Tuning a nanobody against a Chitinophaga HEPN domain protein

The target was a Cthe-2314-like HEPN domain-containing protein from Chitinophaga: MNSIILENKSSQFLNNETEEGILFFTEMLDKLHQLVDSDPAFSDAKEKLSQGYTLQYEINLLYQVSALATISILDMMTICRGFNNALNIDWLRIFYAKQGYLTIHETITHYDKEYNKALNELITIHHPLLISDFRAFTDKLKRFKVSYNARLISVRNKIAGHIHVNFNDYYSTVTDLKKEDPIAIISTFLEILIQLQQFTTKILPESIDKYKTQI

The starting binder was a 122-residue nanobody: QVQLVETGGGLVQAGGSLRLSCAASGNIRFINNMGWYRQAPGKQRELVAAISALGFTEYADSVQGRFTISRDNAKNAVYLQMNSLTPEDTAVYFCNARVTDLDDGPRQKDYWGQGTQVTVSS

Co-folded model of the target and the binder:
Amino acid sequence: MNSIILENKSSQFLNNETEEGILFFTEMLDKLHQLVDSDPAFSDAKEKLSQGYTLQYEINLLYQVSALATISILDMMTICRGFNNALNIDWLRIFYAKQGYLTIHETITHYDKEYNKALNELITIHHPLLISDFRAFTDKLKRFKVSYNARLISVRNKIAGHIHVNFNDYYSTVTDLKKEDPIAIISTFLEILIQLQQFTTKILPESIDKYKTQI
Amino acid sequence: QVQLVETGGGLVQAGGSLRLSCAASGNIRFINNMGWYRQAPGKQRELVAAISALGFTEYADSVQGRFTISRDNAKNAVYLQMNSLTPEDTAVYFCNARVTDLDDGPRQKDYWGQGTQVTVSS
């Protein structure tokens, strides 16, 4: 009931969409870099956080969040494609499931540690017309974490901690992954990342345009 | 520039069904989301259903279980199957596509169709 069933049509659909997505988001990452690379003031705003809000701070924050989302989307699409094309080769399915769970965990951890609070303050104070859209995103991420965080942490801890100490524990953990179908978890997180990326690209270019008209 | 063409509206009796279609054309790289909004006389435009490029769907509470959105990415088309229609579903239905344009830096652009009238008689 809660799992996504991958039929031949569904597998071909995911392969086509991830291939086109990887090409598109690769170009997106290049365009994001070009957008902010032209002005060193954007990187300098990071070092002046104690001076309060500036438009340069906003631009840098939105760029960092958008870049995190875009890189994570590329990784997750690559993992999704790898799992989907693993066919009946157990170790390929295990490897891509493992990489998917680890990548999701690391992305959430990094976002929560570095960007969550700052982005919430930025939107609430400086972009109140976007609060509803932002809350839609944060609610989806919260529900995802409620559903999956315990499983993600368990896999990370057992894979990272047990291979050095006890191969039987590592082997048991890794082979249990071949019984899982992680596509639902991976594709759900992909959707959340795409929404984050869409949200930041709604704001970032307008912030840059505004900055350029002030100087 | 992206253009959206809607078809399938009309008049139907309560309890009946309609299927709306919308096709996108033009300079299309990647359509993040497609969907349907509706606007009844004197009311604000509201989301009816949306579907992402990956096939994730969202429905308004008032249509959940009665309407089904689907998408054909190869044709850049979106469809809305509307079943068990009631007079409260009477509105102009608008197709929407949300596109990230990379040519002018990464920007979100919303494109809208002209709207198609759906009228449900009692």

The site lay mainly on target helices, where hydrophobic Phe24, Phe25, Met28 and Leu190 sat among polar Glu17, Glu27, Glu191, Gln198 and Asp209. All three of the nanobody's binding loops, CDR1 to CDR3, reached it. Numbering here runs sequentially along each chain and follows no antibody scheme. Every structure and binding outcome below was computed, and none was measured.

The first mutant combined phenylalanine 30 to valine with asparagine 32, leucine 54 and arginine 107 each to histidine, and was predicted to bind about as well as the start. The nanobody sat differently, however. Its residue 30 left the target's Phe24 and Phe25 for the area around Glu191, where its His32 also landed. Its His54 hydrogen-bonded to target Glu20, and its His107 had no steady partner. The starting design remained the current lead.

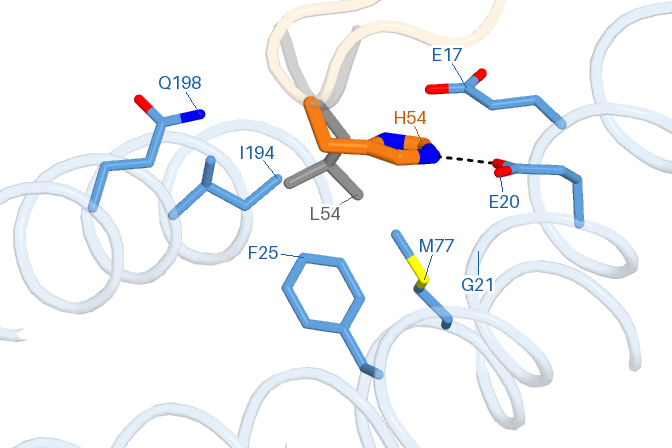
Leucine 54 to histidine near target Glu17, Glu20 and Phe25, with the old binder laid onto the new pose (old side chain gray, new orange, target blue). In every panel, a dashed line is a polar contact in that particular model; the text counts only contacts that most of the models share.

Against the current lead, phenylalanine 30 to tyrosine won on predicted affinity. Both rings rested against the target's Phe24 and Phe25, so this CDR1 mutation added a hydroxyl while preserving the aromatic packing. The unchanged contacts did not explain the gain. Tyr30 was carried forward.

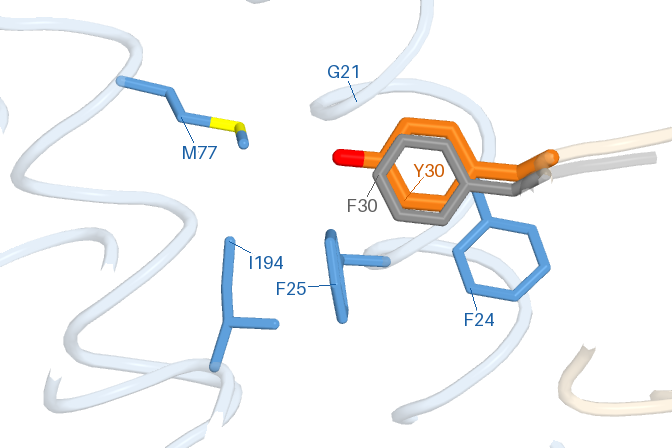
Phenylalanine 30 to tyrosine, beside target Phe24, Phe25 and Met77.

Next came alanine 53 to valine, leucine 54 to isoleucine, tyrosine 59 to arginine and arginine 107 to phenylalanine, and the prediction was reduced binding. New hydrogen bonds formed to the target's N-terminal strand at Ser3 and Ile5. But binder residue 107 traded its salt bridge with target Asp209 for packing on Leu204, and binder Asn33 lost its hydrogen bond to target Gln198. Those losses may have outweighed the gains, and the mutant was dropped.

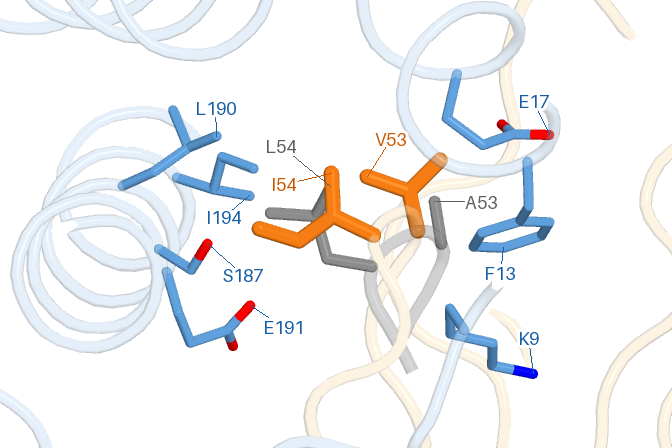
Leucine 54 to isoleucine and alanine 53 to valine, near target Phe13, Glu17 and Leu190.

Under serine 52 to threonine, computed affinity moved downward. In CDR2, Ser52 had hydrogen-bonded to the target's Glu191, which threonine only grazed. The extra methyl group probably kept the hydroxyl from lining up with the acid, and serine stayed.

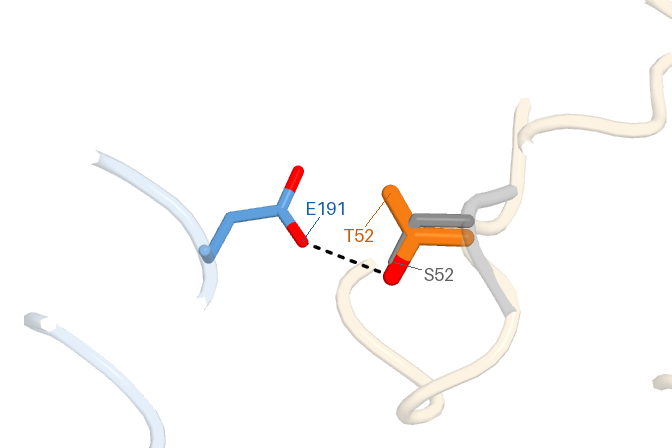
Serine 52 to threonine, beside target Glu191.

What asparagine 32 to arginine produced was far weaker predicted binding. Asn32, in CDR1, had nestled against the target's Gln198, whereas the mutant could not be placed reliably on the target. Arginine may have been too bulky there, though no contacts were available to check this. It was discarded.

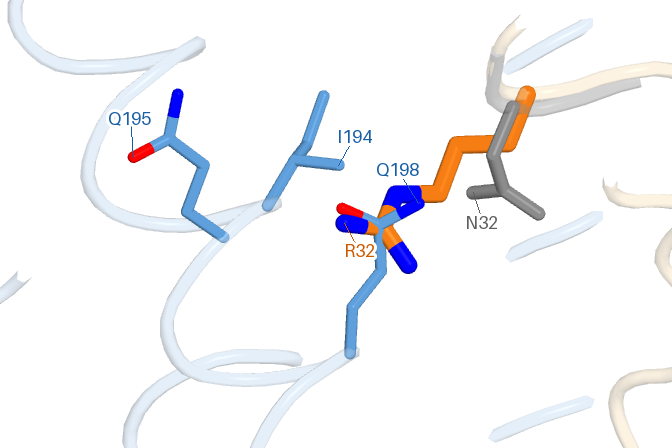
Asparagine 32 to arginine, laid onto the earlier pose near target Ile194, Gln195 and Gln198.

The binder was then altered by leucine 54 to alanine, and its modelled grip loosened sharply. Leu54, in CDR2, had leaned on the target's Leu190, and with alanine no dependable pose emerged. This single mutation suggested that the position needed a sizeable side chain to cover the hydrophobic surface beneath it. The current lead stood.

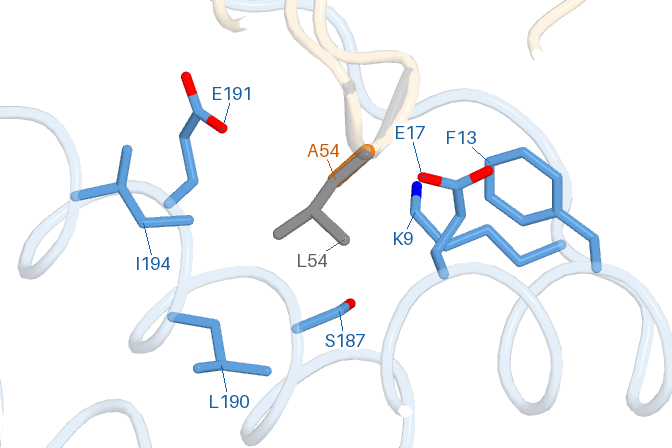
Leucine 54 to alanine, laid onto the earlier pose near target Phe13, Leu190 and Ile194.

A mutant with leucine 54 to phenylalanine, threonine 57 to isoleucine and arginine 98 to glutamate was expected to bind on par with the current lead. The new ring reached beyond the target's Leu190 to Glu17, Thr18 and Met77, and the isoleucine preserved a backbone hydrogen bond with target Ile5. Binder Glu98 gained a hydrogen bond to target Gln198 as binder Asn33 lost one. The wider contact brought no clear net benefit, and the set was not adopted.

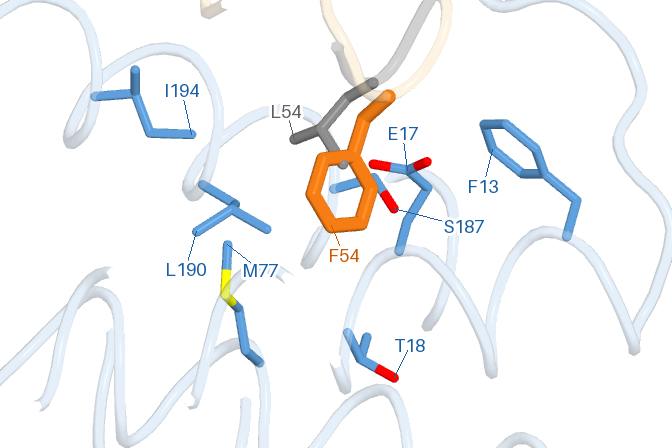
Leucine 54 to phenylalanine, among target Glu17, Thr18, Met77 and Leu190.

Against the current lead, leucine 54 to phenylalanine and threonine 57 to isoleucine, now joined by proline 106 to leucine, won on predicted affinity. Binder Phe54 made the same broad contacts, while Ile57 only brushed the target's strand. In CDR3, Leu106 kept proline's contacts with target Lys31 and Leu32 and exchanged Met28 for Leu35. That hydrophobic reach may have helped, but the previous mutant also differed at position 98, so leucine could not take sole credit. All three mutations were kept.

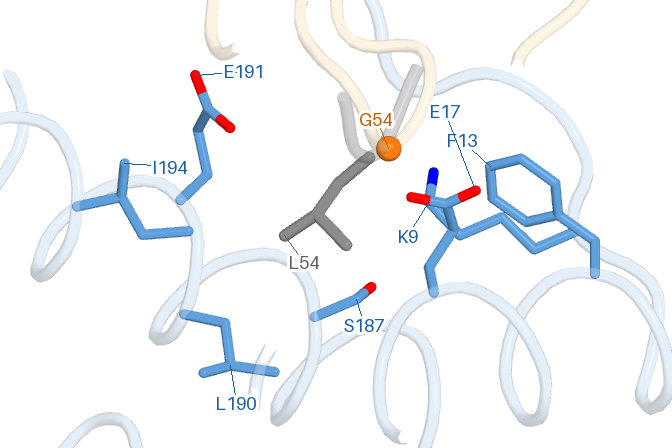
Leucine 54 to glycine, laid onto the earlier pose near target Phe13, Leu190 and Ile194.

One further mutant belongs between those two, since it was made just before that trio was adopted. It carried leucine 54 to glycine, glycine 105 to tyrosine and lysine 109 to tyrosine, and the prediction was greatly reduced binding relative to the Tyr30 design. No reliable pose emerged. In CDR3, Gly105 had only skimmed target Lys31 and Leu35, and Lys109 had lacked a steady partner. Losing the side chain at 54 was a plausible cause, given the alanine result, though the tyrosines may have contributed. It was discarded, leaving the Phe54, Ile57 and Leu106 mutant to become the current lead.

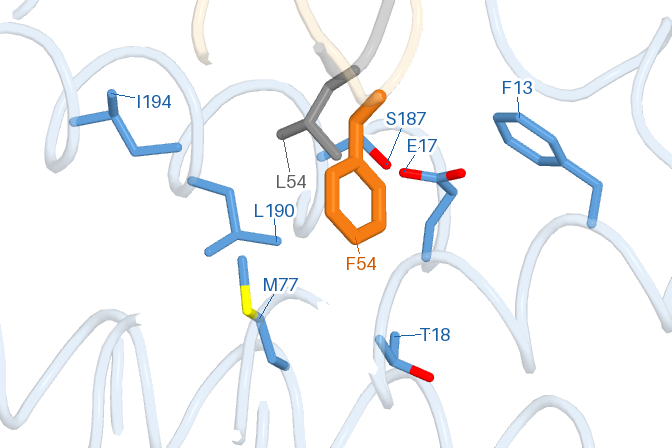
Leucine 54 to phenylalanine, with target Thr18, Met77, Ser187 and Leu190.

Under asparagine 32 to tyrosine, phenylalanine 56 to lysine, leucine 102 to tyrosine and arginine 107 to tyrosine, computed affinity fell. The pose shifted, with binder Tyr32 against target Phe24 and Phe25, and binder Lys56 along target Ser187, Thr188 and Glu191. CDR3 gave up Leu102's packing on target Phe24, Glu27 and Met28, as well as the salt bridge to Asp209. Losing both anchors plausibly did the damage, and the mutant was set aside.

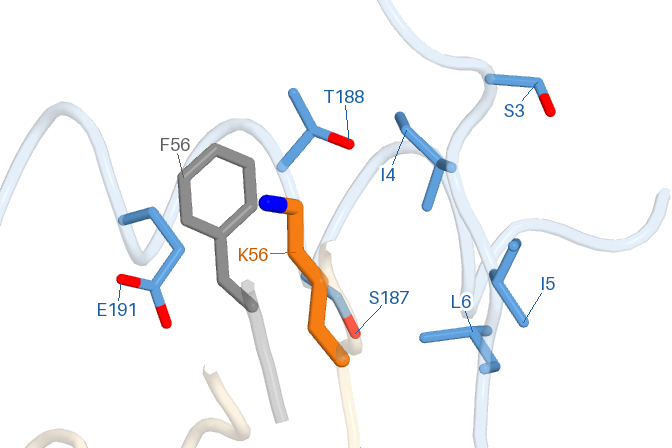
Phenylalanine 56 to lysine, near target Ile4, Ser187, Thr188 and Glu191.

What arginine 29 to glycine, phenylalanine 54 to asparagine, isoleucine 57 to asparagine and glycine 105 to leucine produced was much weaker predicted binding, with no trustworthy pose. The mutations removed the arginine that had paired with target Glu27 and put a small polar group in place of the ring on target Met77 and Leu190. Either could have been costly, and none of the four was kept.

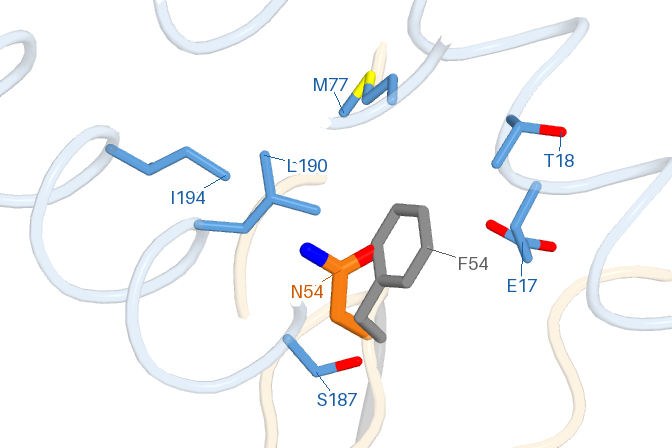
Phenylalanine 54 to asparagine, laid onto the earlier pose near target Thr18, Met77 and Leu190.

The binder was next altered by asparagine 32 to tryptophan, serine 52 to lysine, alanine 53 to asparagine and phenylalanine 54 to glutamate, and its modelled grip loosened greatly. Its Lys52 lacked serine's hydrogen bond to target Glu191 and sat near the like-charged Lys140. Its Glu54 lost the ring's contacts and brought a charge against hydrophobic target Ile194. Tryptophan's packing on target Phe24 and Phe25 apparently could not compensate, so the current lead stood.

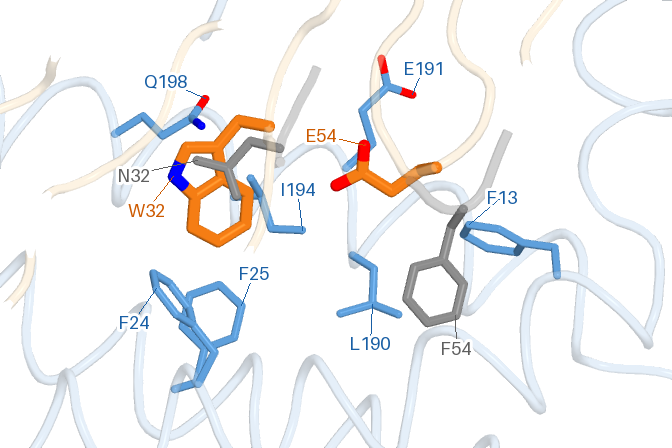
Phenylalanine 54 to glutamate and asparagine 32 to tryptophan, near target Phe24, Phe25, Leu190 and Ile194.

The threonine 100 to valine mutant was expected to bind about as well as the current lead. These similarly shaped CDR3 side chains both touched the target's Met28, suggesting that the hydroxyl mattered little. Threonine stayed.

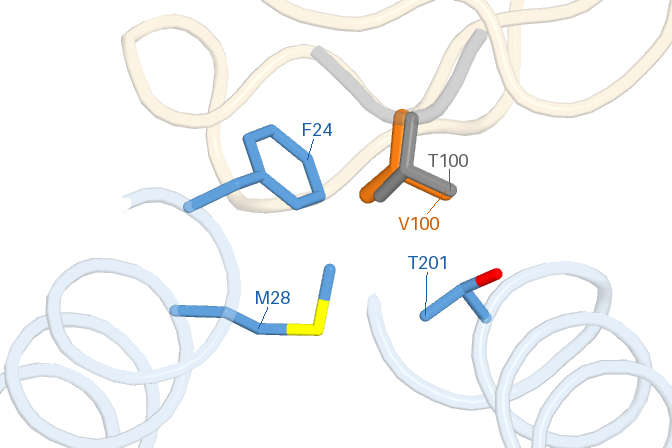
Threonine 100 to valine, beside target Phe24, Met28 and Thr201.

Against the current lead, isoleucine 31 to proline, asparagine 32 to glutamine, serine 52 to arginine and arginine 98 to glutamate together won on predicted affinity. Binder Arg52 formed a salt bridge with target Glu191 and lay against Ile4, perhaps offsetting its closeness to Lys140. The target's Gln198 stayed against binder residue 32 and took a hydrogen bond from Glu98 in place of Asn33. Binder Pro31 made no steady contact, but neighbouring Tyr30 gained a hydrogen bond to target Glu17 as framework Asn73 lost one. The credit could not be divided, and all four were carried forward.

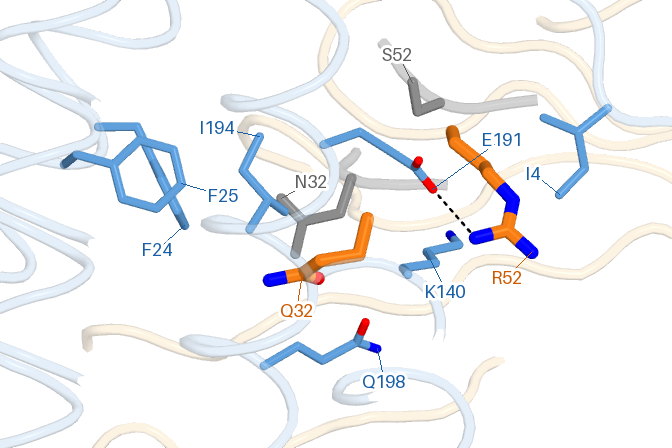
Serine 52 to arginine and asparagine 32 to glutamine, with target Ile4, Lys140, Glu191 and Gln198.

For glutamine 32 to lysine, leucine 102 to phenylalanine and glutamine 108 to histidine, the prediction was essentially unchanged binding. Binder Phe102 kept leucine's contacts and added target Lys31. Meanwhile the binder's Lys32 let go of target Gln198, and its His108 lacked glutamine's hydrogen bond to target Thr201. Gains and losses seemed to cancel, and the mutations were left out.

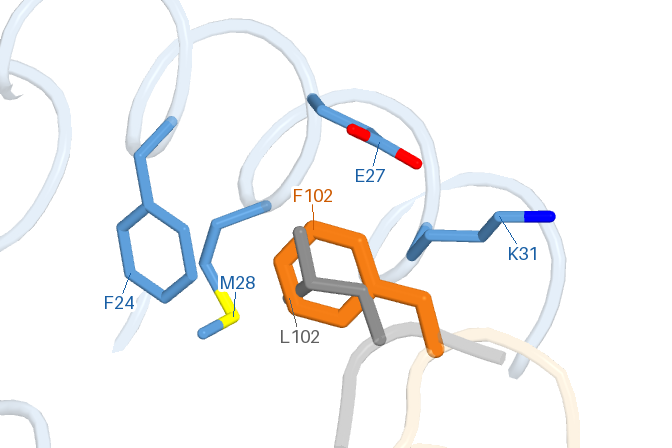
Leucine 102 to phenylalanine, among target Phe24, Glu27, Met28 and Lys31.

The best design carried Tyr30, Pro31, Gln32, Arg52, Phe54, Ile57, Glu98 and Leu106. Its interface was modelled with confidence, and it was predicted to bind far better than the start.

Its sequence was: QVQLVETGGGLVQAGGSLRLSCAASGNIRYPQNMGWYRQAPGKQRELVAAIRAFGFIEYADSVQGRFTISRDNAKNAVYLQMNSLTPEDTAVYFCNAEVTDLDDGLRQKDYWGQGTQVTVSS

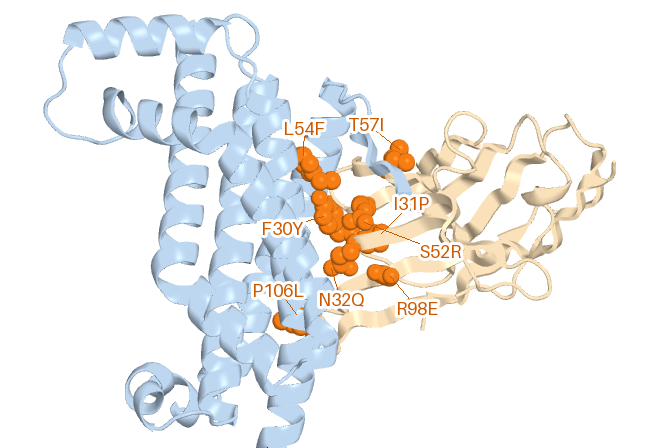
The final complex, with the target pale blue, the binder pale orange and side chains that differ from the start as orange spheres.

For this target, the predictions favored a large hydrophobic side chain at binder position 54, over target Leu190 and Met77. Alanine there was very costly on its own, and mutants containing glycine, asparagine or glutamate fared similarly, while histidine broke even in a different pose. They also favored tyrosine at 30 against target Phe24 and Phe25, and a residue at 52 able to bond with target Glu191, as serine and arginine did but threonine and lysine did not. Nearby, the final CDR2 backbone paired with the target's N-terminal strand.

Around target Gln198, the preferred design placed an amide at binder position 32 and glutamate at 98. Arginine at 32 was one to avoid, although a mutant with lysine there broke even. Elsewhere, the predictions favored designs with hydrophobic residues at 102 and 106 along the target helix from Phe24 to Leu35, and with binder Arg29 and Arg107 paired to target Glu27 and Asp209. Those four positions were only ever changed alongside others, so their individual worth remained less certain.